The target was a bacterial antitoxin.

Target sequence: MMDWREHIHSNPDILGGKPVVKGTRISVELILEYFADGCSMQDVLEAYPHITEAQVRAALAFAHDMVAEERTIAERRAA

Starting antibody Fv, numbered sequentially along each chain: VH: QVQLQESGPGLVKPSQTLSLTCSFSGFLFDDIFQAIGWIRQPSGKGLEWLAYIDADDTTFYNPSLKSRLTISKDTSKNQVSLKITSVTAADTAVYFCARADSDVIDYWGQGTLVTVSS VL: DIQMTQSTSSLSASVGDRVTITCRASQRILKDAAWYQQKPGKAVKLLIYYADELESGVPSRFSGSGSGTDYTLTISSLQQEDFATYFCQQSRSKPPTFGQGTKLEIK

Predicted complex (target, then binder):
Amino acid sequence: MMDWREHIHSNPDILGGKPVVKGTRISVELILEYFADGCSMQDVLEAYPHITEAQVRAALAFAHDMVAEERTIAERRAA
Amino acid sequence: QVQLQESGPGLVKPSQTLSLTCSFSGFLFDDIFQAIGWIRQPSGKGLEWLAYIDADDTTFYNPSLKSRLTISKDTSKNQVSLKITSVTAADTAVYFCARADSDVIDYWGQGTLVTVSS
Amino acid sequence: DIQMTQSTSSLSASVGDRVTITCRASQRILKDAAWYQQKPGKAVKLLIYYADELESGVPSRFSGSGSGTDYTLTISSLQQEDFATYFCQQSRSKPPTFGQGTKLEIK
């Protein structure tokens, strides 16, 4: 289980507080869009020099946790 | 306050080596997500990146010019330098120093004109 | 290399106008587009990065959009200081490349 808290943070002065890879402007949203477009892990790592696989996996873990929180709300409707 | 300032010869004769220096201030160049590099603009034309170097001394060169370019840094002087060998009139341009952070160019110098003429 | 094409080299407008400048990439670059403002004798300024993110200190009348091959810069109400040349740039693939520029002139 990846602990994304070491790698993903929010700062109101960066992208209006969007979750980003710590120390960068690279948002979780941007990383997710790469994968949604059919790009691979290698494609992401080549596009953003010095980003590590661990940081990309942390962005995915963050996204998983956000979806899991929303699922709790949706389960009240859909069962 | 991030500042970048170019210094260059102004005029260079064909076949000589063009040397440019970028002096920077307002940040420490020790973050691996930062790079400093060179972009040029011939008169009335578009922008063309040339080369950049990051804090770990990893370099990137425009493939069309790679054999003629050398980029280097001197961290003790807060300088990044570019050399272009065997210049021709096609190398006449305004040369900009620029900083990138996470592959976004967030600061540019004001540029220095270099003319290659006999 | 990915080519960035700004099909309009010059555009005339008046203060107060809404202006749209377009840029097309030769292949998909997703959100890896940026917009820059250039005025003679001045440092180039970053306006928009990742297609639609506004750089700190840039007026909110500037905005960007696009996520495939077609990108736009919009100025919602043109000001006197906005007459300049505007360049798009891709950073999806090396070497990063720029459009040829669109000069915005007083009508």

All structures here were modelled, so every effect on binding is a prediction rather than a measurement.

The first round put threonine in place of light-chain Glu55, which formed a salt bridge from CDR-L2 to target Arg25, and glycine in place of light-chain Ser91, which grazed target Ala47 from CDR-L3. The pair scored below the starting design. No reliable binding pose emerged; losing the charge pair may have mattered, but the two edits could not be judged separately.

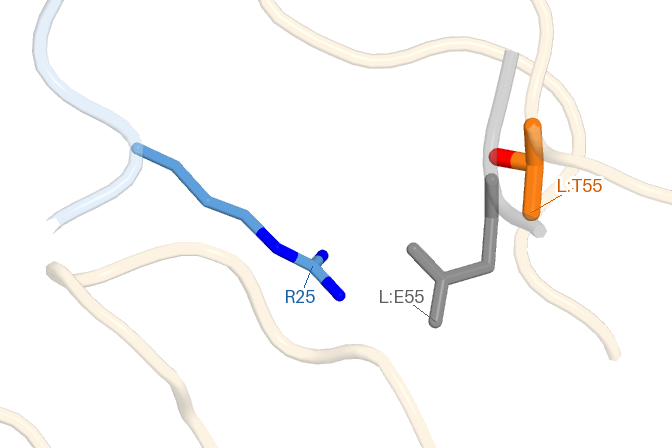
Threonine (orange) in place of light-chain Glu55 (gray), with target Arg25 (blue). Here and below, any dashes link polar atoms that lie close in one sampled model; the text counts only contacts that most of the models share.

Round two tried leucine in place of light-chain Glu53, which touched target Leu15 and paired with target Lys18, and isoleucine in place of light-chain Arg92, which lay against target Tyr34. This variant scored far below the parent sequence, the best design so far. Its placement was also uncertain, leaving no contacts to explain the drop.

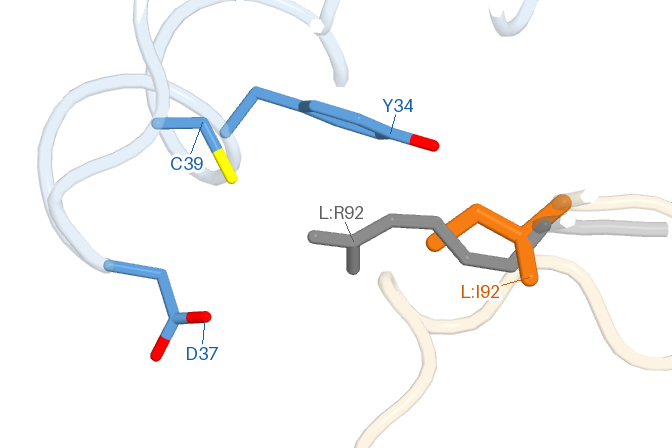
Isoleucine in place of light-chain Arg92, overlaid on the earlier design's pose, with target Tyr34, Asp37 and Cys39.

Round three put valine in place of light-chain Leu30, a CDR-L1 residue resting against target Tyr34 and Asp37. It scored far above the parent sequence and was kept. Valine held both contacts and added target Glu33, while light-chain Arg92 gained a salt bridge to target Asp43. The shorter side chain probably let the light chain settle more snugly against this helical surface.

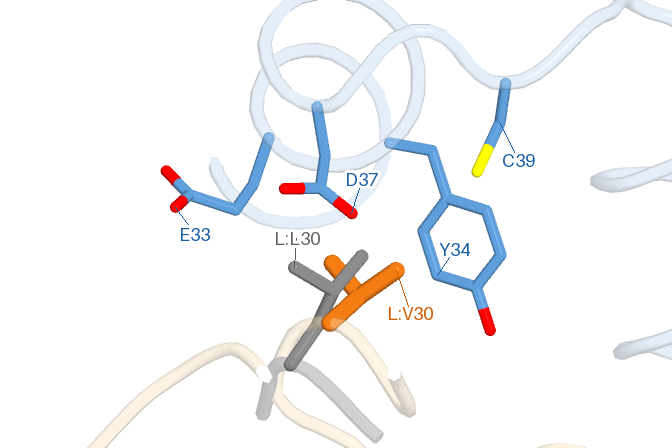
Valine in place of light-chain Leu30, with target Glu33, Tyr34, Asp37 and Cys39.

Round four combined asparagine in place of heavy-chain Asp103, in CDR-H3, with arginine in place of light-chain Lys94, in CDR-L3. Both old residues only skimmed the target stretch from Glu46 to Pro49. The combination scored above the parent sequence, and both edits were carried forward. Asn103 hydrogen-bonded to the backbone of target Ala47 and leaned on target Tyr48, Arg94 bonded to the backbone of target Glu46, and heavy-chain Phe33 reached target Ile26. Donating hydrogen bonds to backbone carbonyls plausibly helped, though neither edit was tested alone.

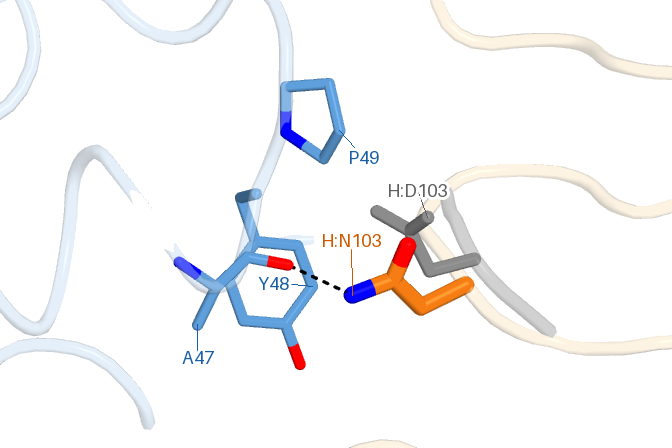
Asparagine in place of heavy-chain Asp103, with target Ala47, Tyr48 and Pro49.

Next came glutamate in place of heavy-chain Ser102 and tryptophan in place of light-chain Arg28. The serine bonded to the backbone of target Arg25 and touched target Ile26; the arginine made a salt bridge with target Asp37. Together the edits scored far below the parent sequence. Glutamate kept serine's contacts and added target Thr24, and tryptophan hydrogen-bonded to Asp37, but heavy-chain Phe33, Phe60 and Asn103 lost their packing against target Ile26, Pro49 and Tyr48, respectively. Crowding at CDR-H3, the missing charge pair, or both could have been responsible.

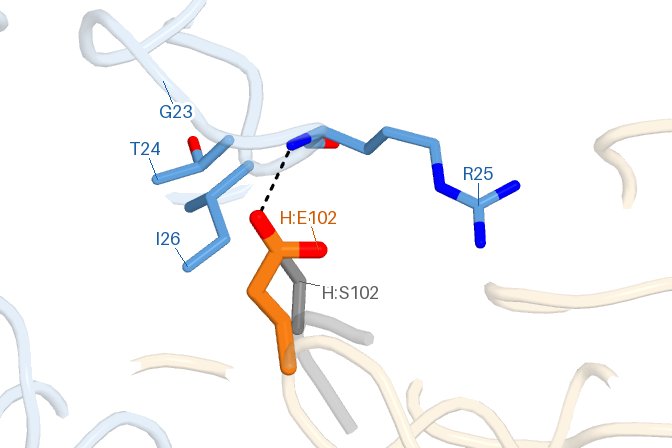
Glutamate in place of heavy-chain Ser102, with target Gly23, Thr24, Arg25 and Ile26.

Round six put asparagine in place of light-chain Val30, which covered target Glu33, Tyr34 and Asp37, and valine in place of light-chain Asp32, which hydrogen-bonded to target Tyr34 and Tyr48. The result scored far below the parent sequence. Asn30 bonded to Asp37, but Val32 only brushed the tyrosines, and light-chain Arg92 lost its salt bridge. Valine's side chain cannot accept hydrogen bonds, a likely cost, although the asparagine may have contributed too.

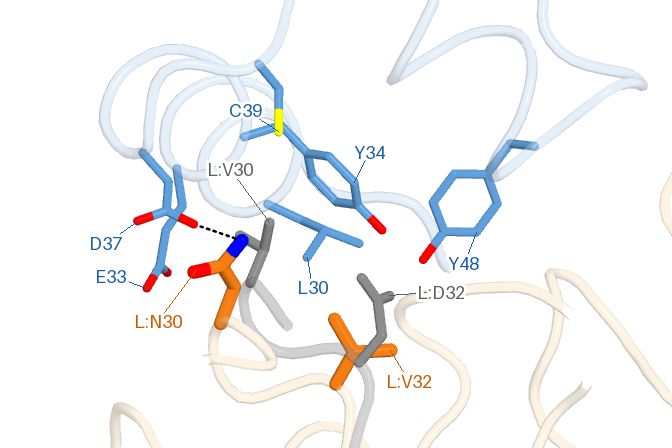
Asparagine and valine in place of light-chain Val30 and Asp32, with target Glu33, Tyr34, Asp37 and Tyr48.

Round seven changed the tyrosines' partner alone, with arginine in place of light-chain Asp32. It scored far below the parent sequence. No dependable pose was found, but a long, positive side chain was presumably a poor substitute for a short carboxylate between two hydroxyl groups.

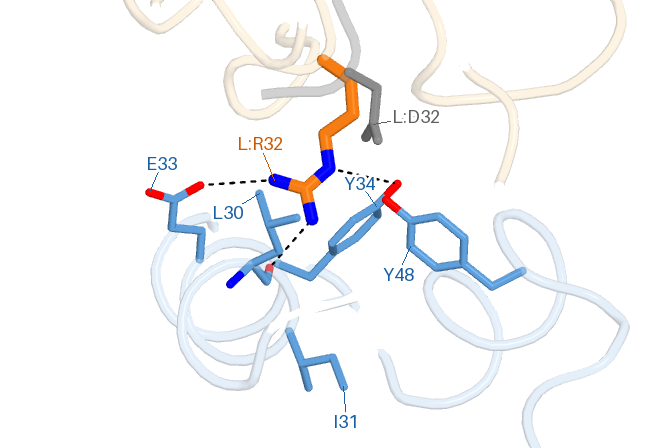
Arginine in place of light-chain Asp32, with target Leu30, Glu33, Tyr34 and Tyr48.

In round eight, valine went in place of light-chain Arg92, which lay along target Tyr34 and paired with target Asp43. The design scored far below the parent sequence. Valine made only glancing contact with target Tyr34 and Ala47, and light-chain Asp32 stopped packing against that tyrosine. The position seemed to need arginine's reach and charge, consistent with the earlier variant carrying isoleucine there.

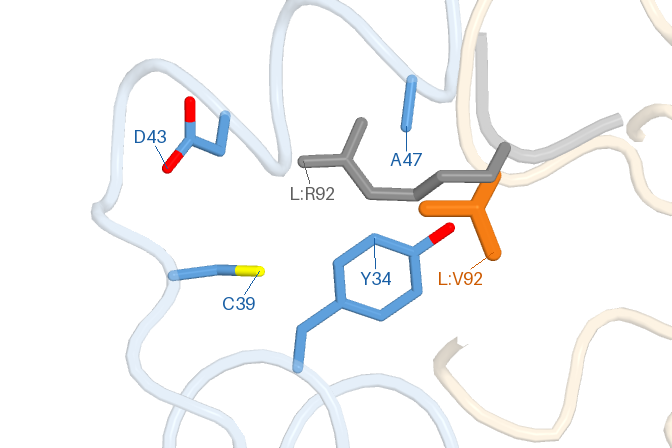
Valine in place of light-chain Arg92, with target Tyr34, Cys39, Asp43 and Ala47.

Round nine put methionine in place of heavy-chain Phe33, whose CDR-H1 ring sat among target Thr24, Ile26, His50 and Ile51, and arginine in place of light-chain Tyr50, which met target Arg25 and Leu30. These edits scored far below the parent sequence. Methionine lost both isoleucines, arginine retained only target Leu30, and light-chain Lys31 slipped off target Glu33. Thinner hydrophobic packing and a positive charge near target Arg25 were both plausible causes.

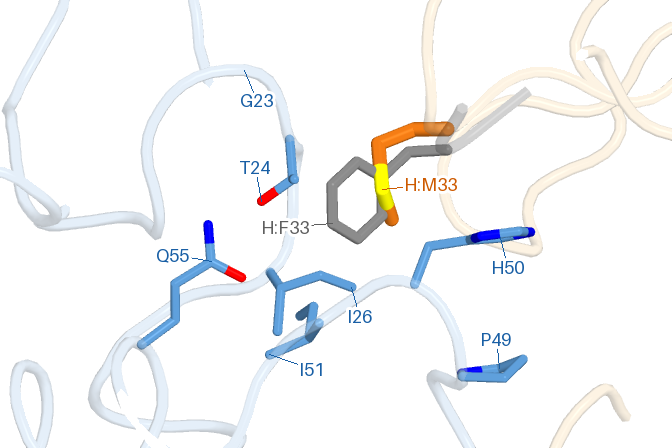
Methionine in place of heavy-chain Phe33, with target Thr24, Ile26, His50 and Ile51.

Round ten tried lysine in place of light-chain Ser93, a CDR-L3 residue with no lasting target contact. It scored level with the parent sequence and was not adopted. Lysine found no steady partner either, which probably explained the indifference.

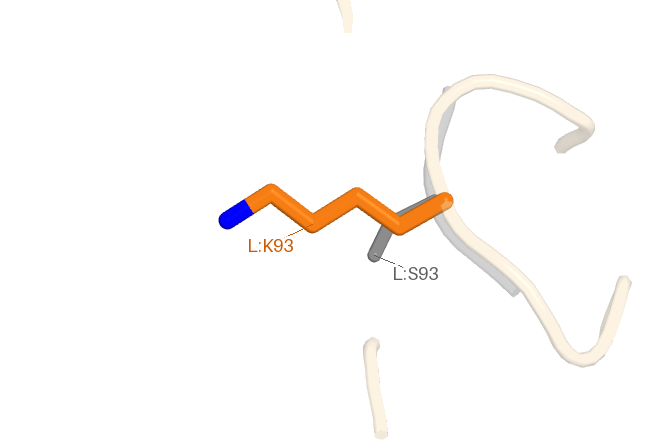
Lysine in place of light-chain Ser93, with no target residue near enough to draw.

Round eleven put asparagine in place of light-chain Lys31, which rested against target Glu33. The variant scored below the parent sequence. Asparagine scarcely reached the glutamate, suggesting that a longer, positive side chain better suited this acidic spot on the helix.

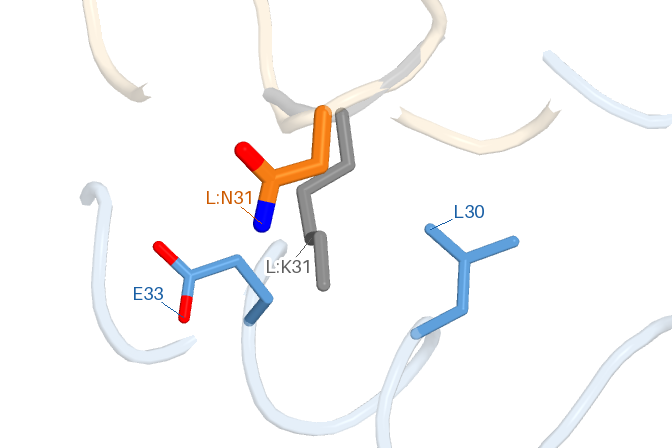
Asparagine in place of light-chain Lys31, with target Leu30 and Glu33.

Round twelve tested arginine in place of heavy-chain Ser102, the residue beside target Ile26 and bonded to the backbone of target Arg25. It scored far below the parent sequence. The complex could not be modelled with confidence, but this result and the glutamate variant together suggested little room for a long side chain of either charge.

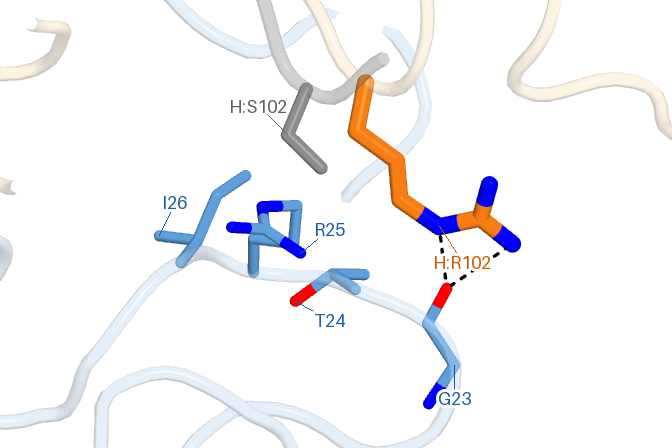
Arginine in place of heavy-chain Ser102, with target Gly23, Thr24, Arg25 and Ile26.

In round thirteen, leucine went in place of heavy-chain Phe33, the ring spanning target Thr24, Ile26, His50 and Ile51. This single edit scored far below the parent sequence. Like methionine, leucine missed both isoleucines. Heavy-chain Asp54 and Phe60 also lost packing against target His50 and Pro49, and heavy-chain Ser102 lost its hydrogen bond. Hydrophobicity alone was apparently insufficient; bridging the two target loops seemed to take the broad aromatic ring.

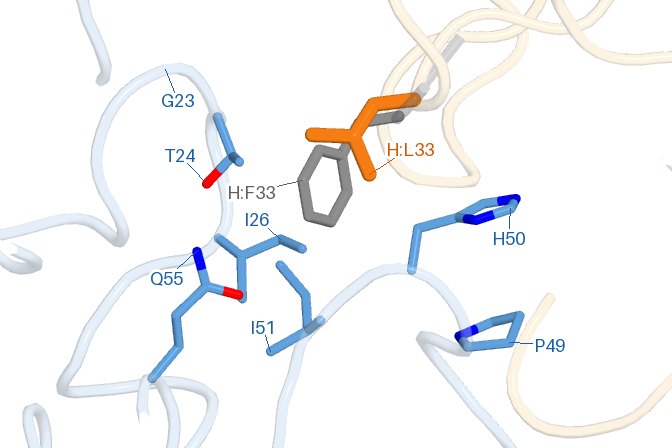
Leucine in place of heavy-chain Phe33, with target Thr24, Ile26, Pro49, His50 and Ile51.

Round fourteen put tyrosine in place of heavy-chain Asp54, a CDR-H2 residue that touched and hydrogen-bonded to target His50. Scoring above the parent sequence, this design replaced it. Tyrosine gave up the bond but lay against both target Pro49 and His50. Heavy-chain Asp56 and Thr58 now bonded to the histidine, and light-chain Tyr49 to target Arg25. The ring likely added packing surface while its neighbours met the histidine's polar needs.

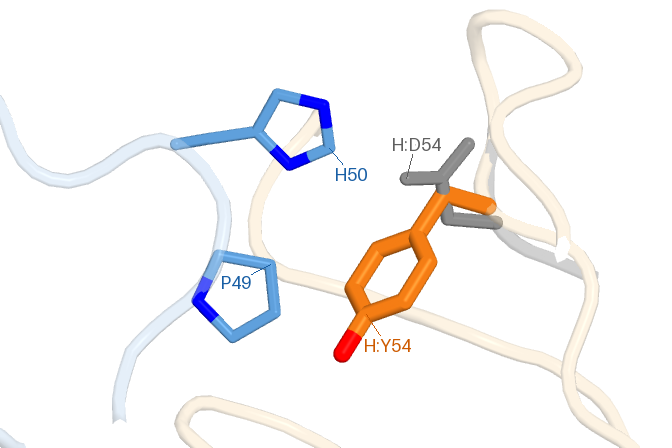
Tyrosine in place of heavy-chain Asp54, with target Pro49 and His50.

Round fifteen tried proline in place of heavy-chain Ile32, which touched target His50 and hydrogen-bonded to it through its own backbone. The variant scored about even with the parent sequence, and isoleucine stayed. Proline preserved both contacts, suggesting that side-chain identity mattered little here, although heavy-chain Thr58 and light-chain Tyr49 lost their new hydrogen bonds.

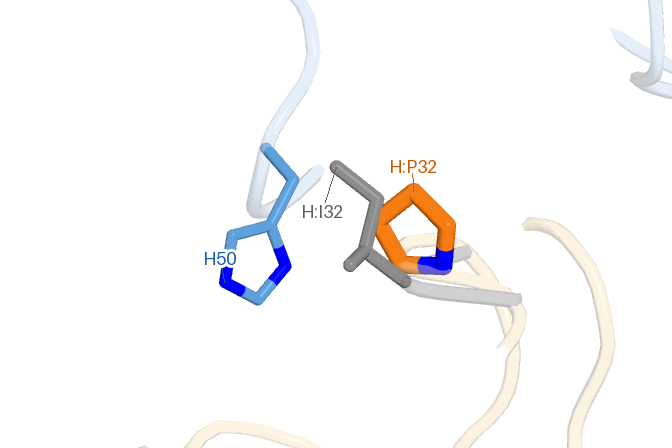
Proline in place of heavy-chain Ile32, with target His50.

The best design came from round fourteen and scored far above the start, with a confidently predicted interface. It carried light-chain Val30 and Arg94 and heavy-chain Tyr54 and Asn103.

Its sequence: VH: QVQLQESGPGLVKPSQTLSLTCSFSGFLFDDIFQAIGWIRQPSGKGLEWLAYIYADDTTFYNPSLKSRLTISKDTSKNQVSLKITSVTAADTAVYFCARADSNVIDYWGQGTLVTVSS VL: DIQMTQSTSSLSASVGDRVTITCRASQRIVKDAAWYQQKPGKAVKLLIYYADELESGVPSRFSGSGSGTDYTLTISSLQQEDFATYFCQQSRSRPPTFGQGTKLEIK

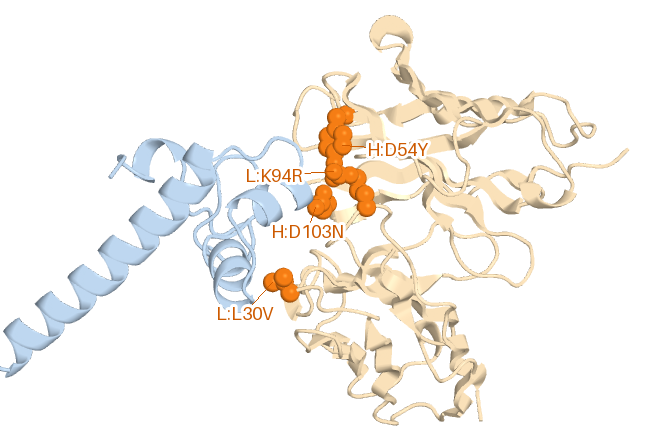
The final complex, with the target pale blue, the binder pale orange and side chains differing from the start as orange spheres.

Against the target's loops, the predictions favored aromatic rings: heavy-chain Phe33 reaching target Ile26 and Ile51, and heavy-chain Tyr54 over target Pro49 and His50. They also favored a small hydrogen-bonding residue at heavy-chain position 102 and, as a pair, donors to the target backbone at heavy-chain 103 and light-chain 94. Acidic partners met the target's basic residues, with heavy-chain Asp106 and light-chain Glu55 at target Arg25 and light-chain Glu53 at target Lys18, though none was tested alone.

Along the target's helices, the preferred light chain had compact valine at position 30, aspartate at 32 for target Tyr34 and Tyr48, and long, positive side chains at 28, 31 and 92 facing target Asp37, Glu33 and Asp43. The predictions argued against lengthening heavy-chain Ser102, trading heavy-chain Phe33 for a nonaromatic residue, replacing light-chain Asp32 with a hydrophobic or positive one, or giving up the salt bridges.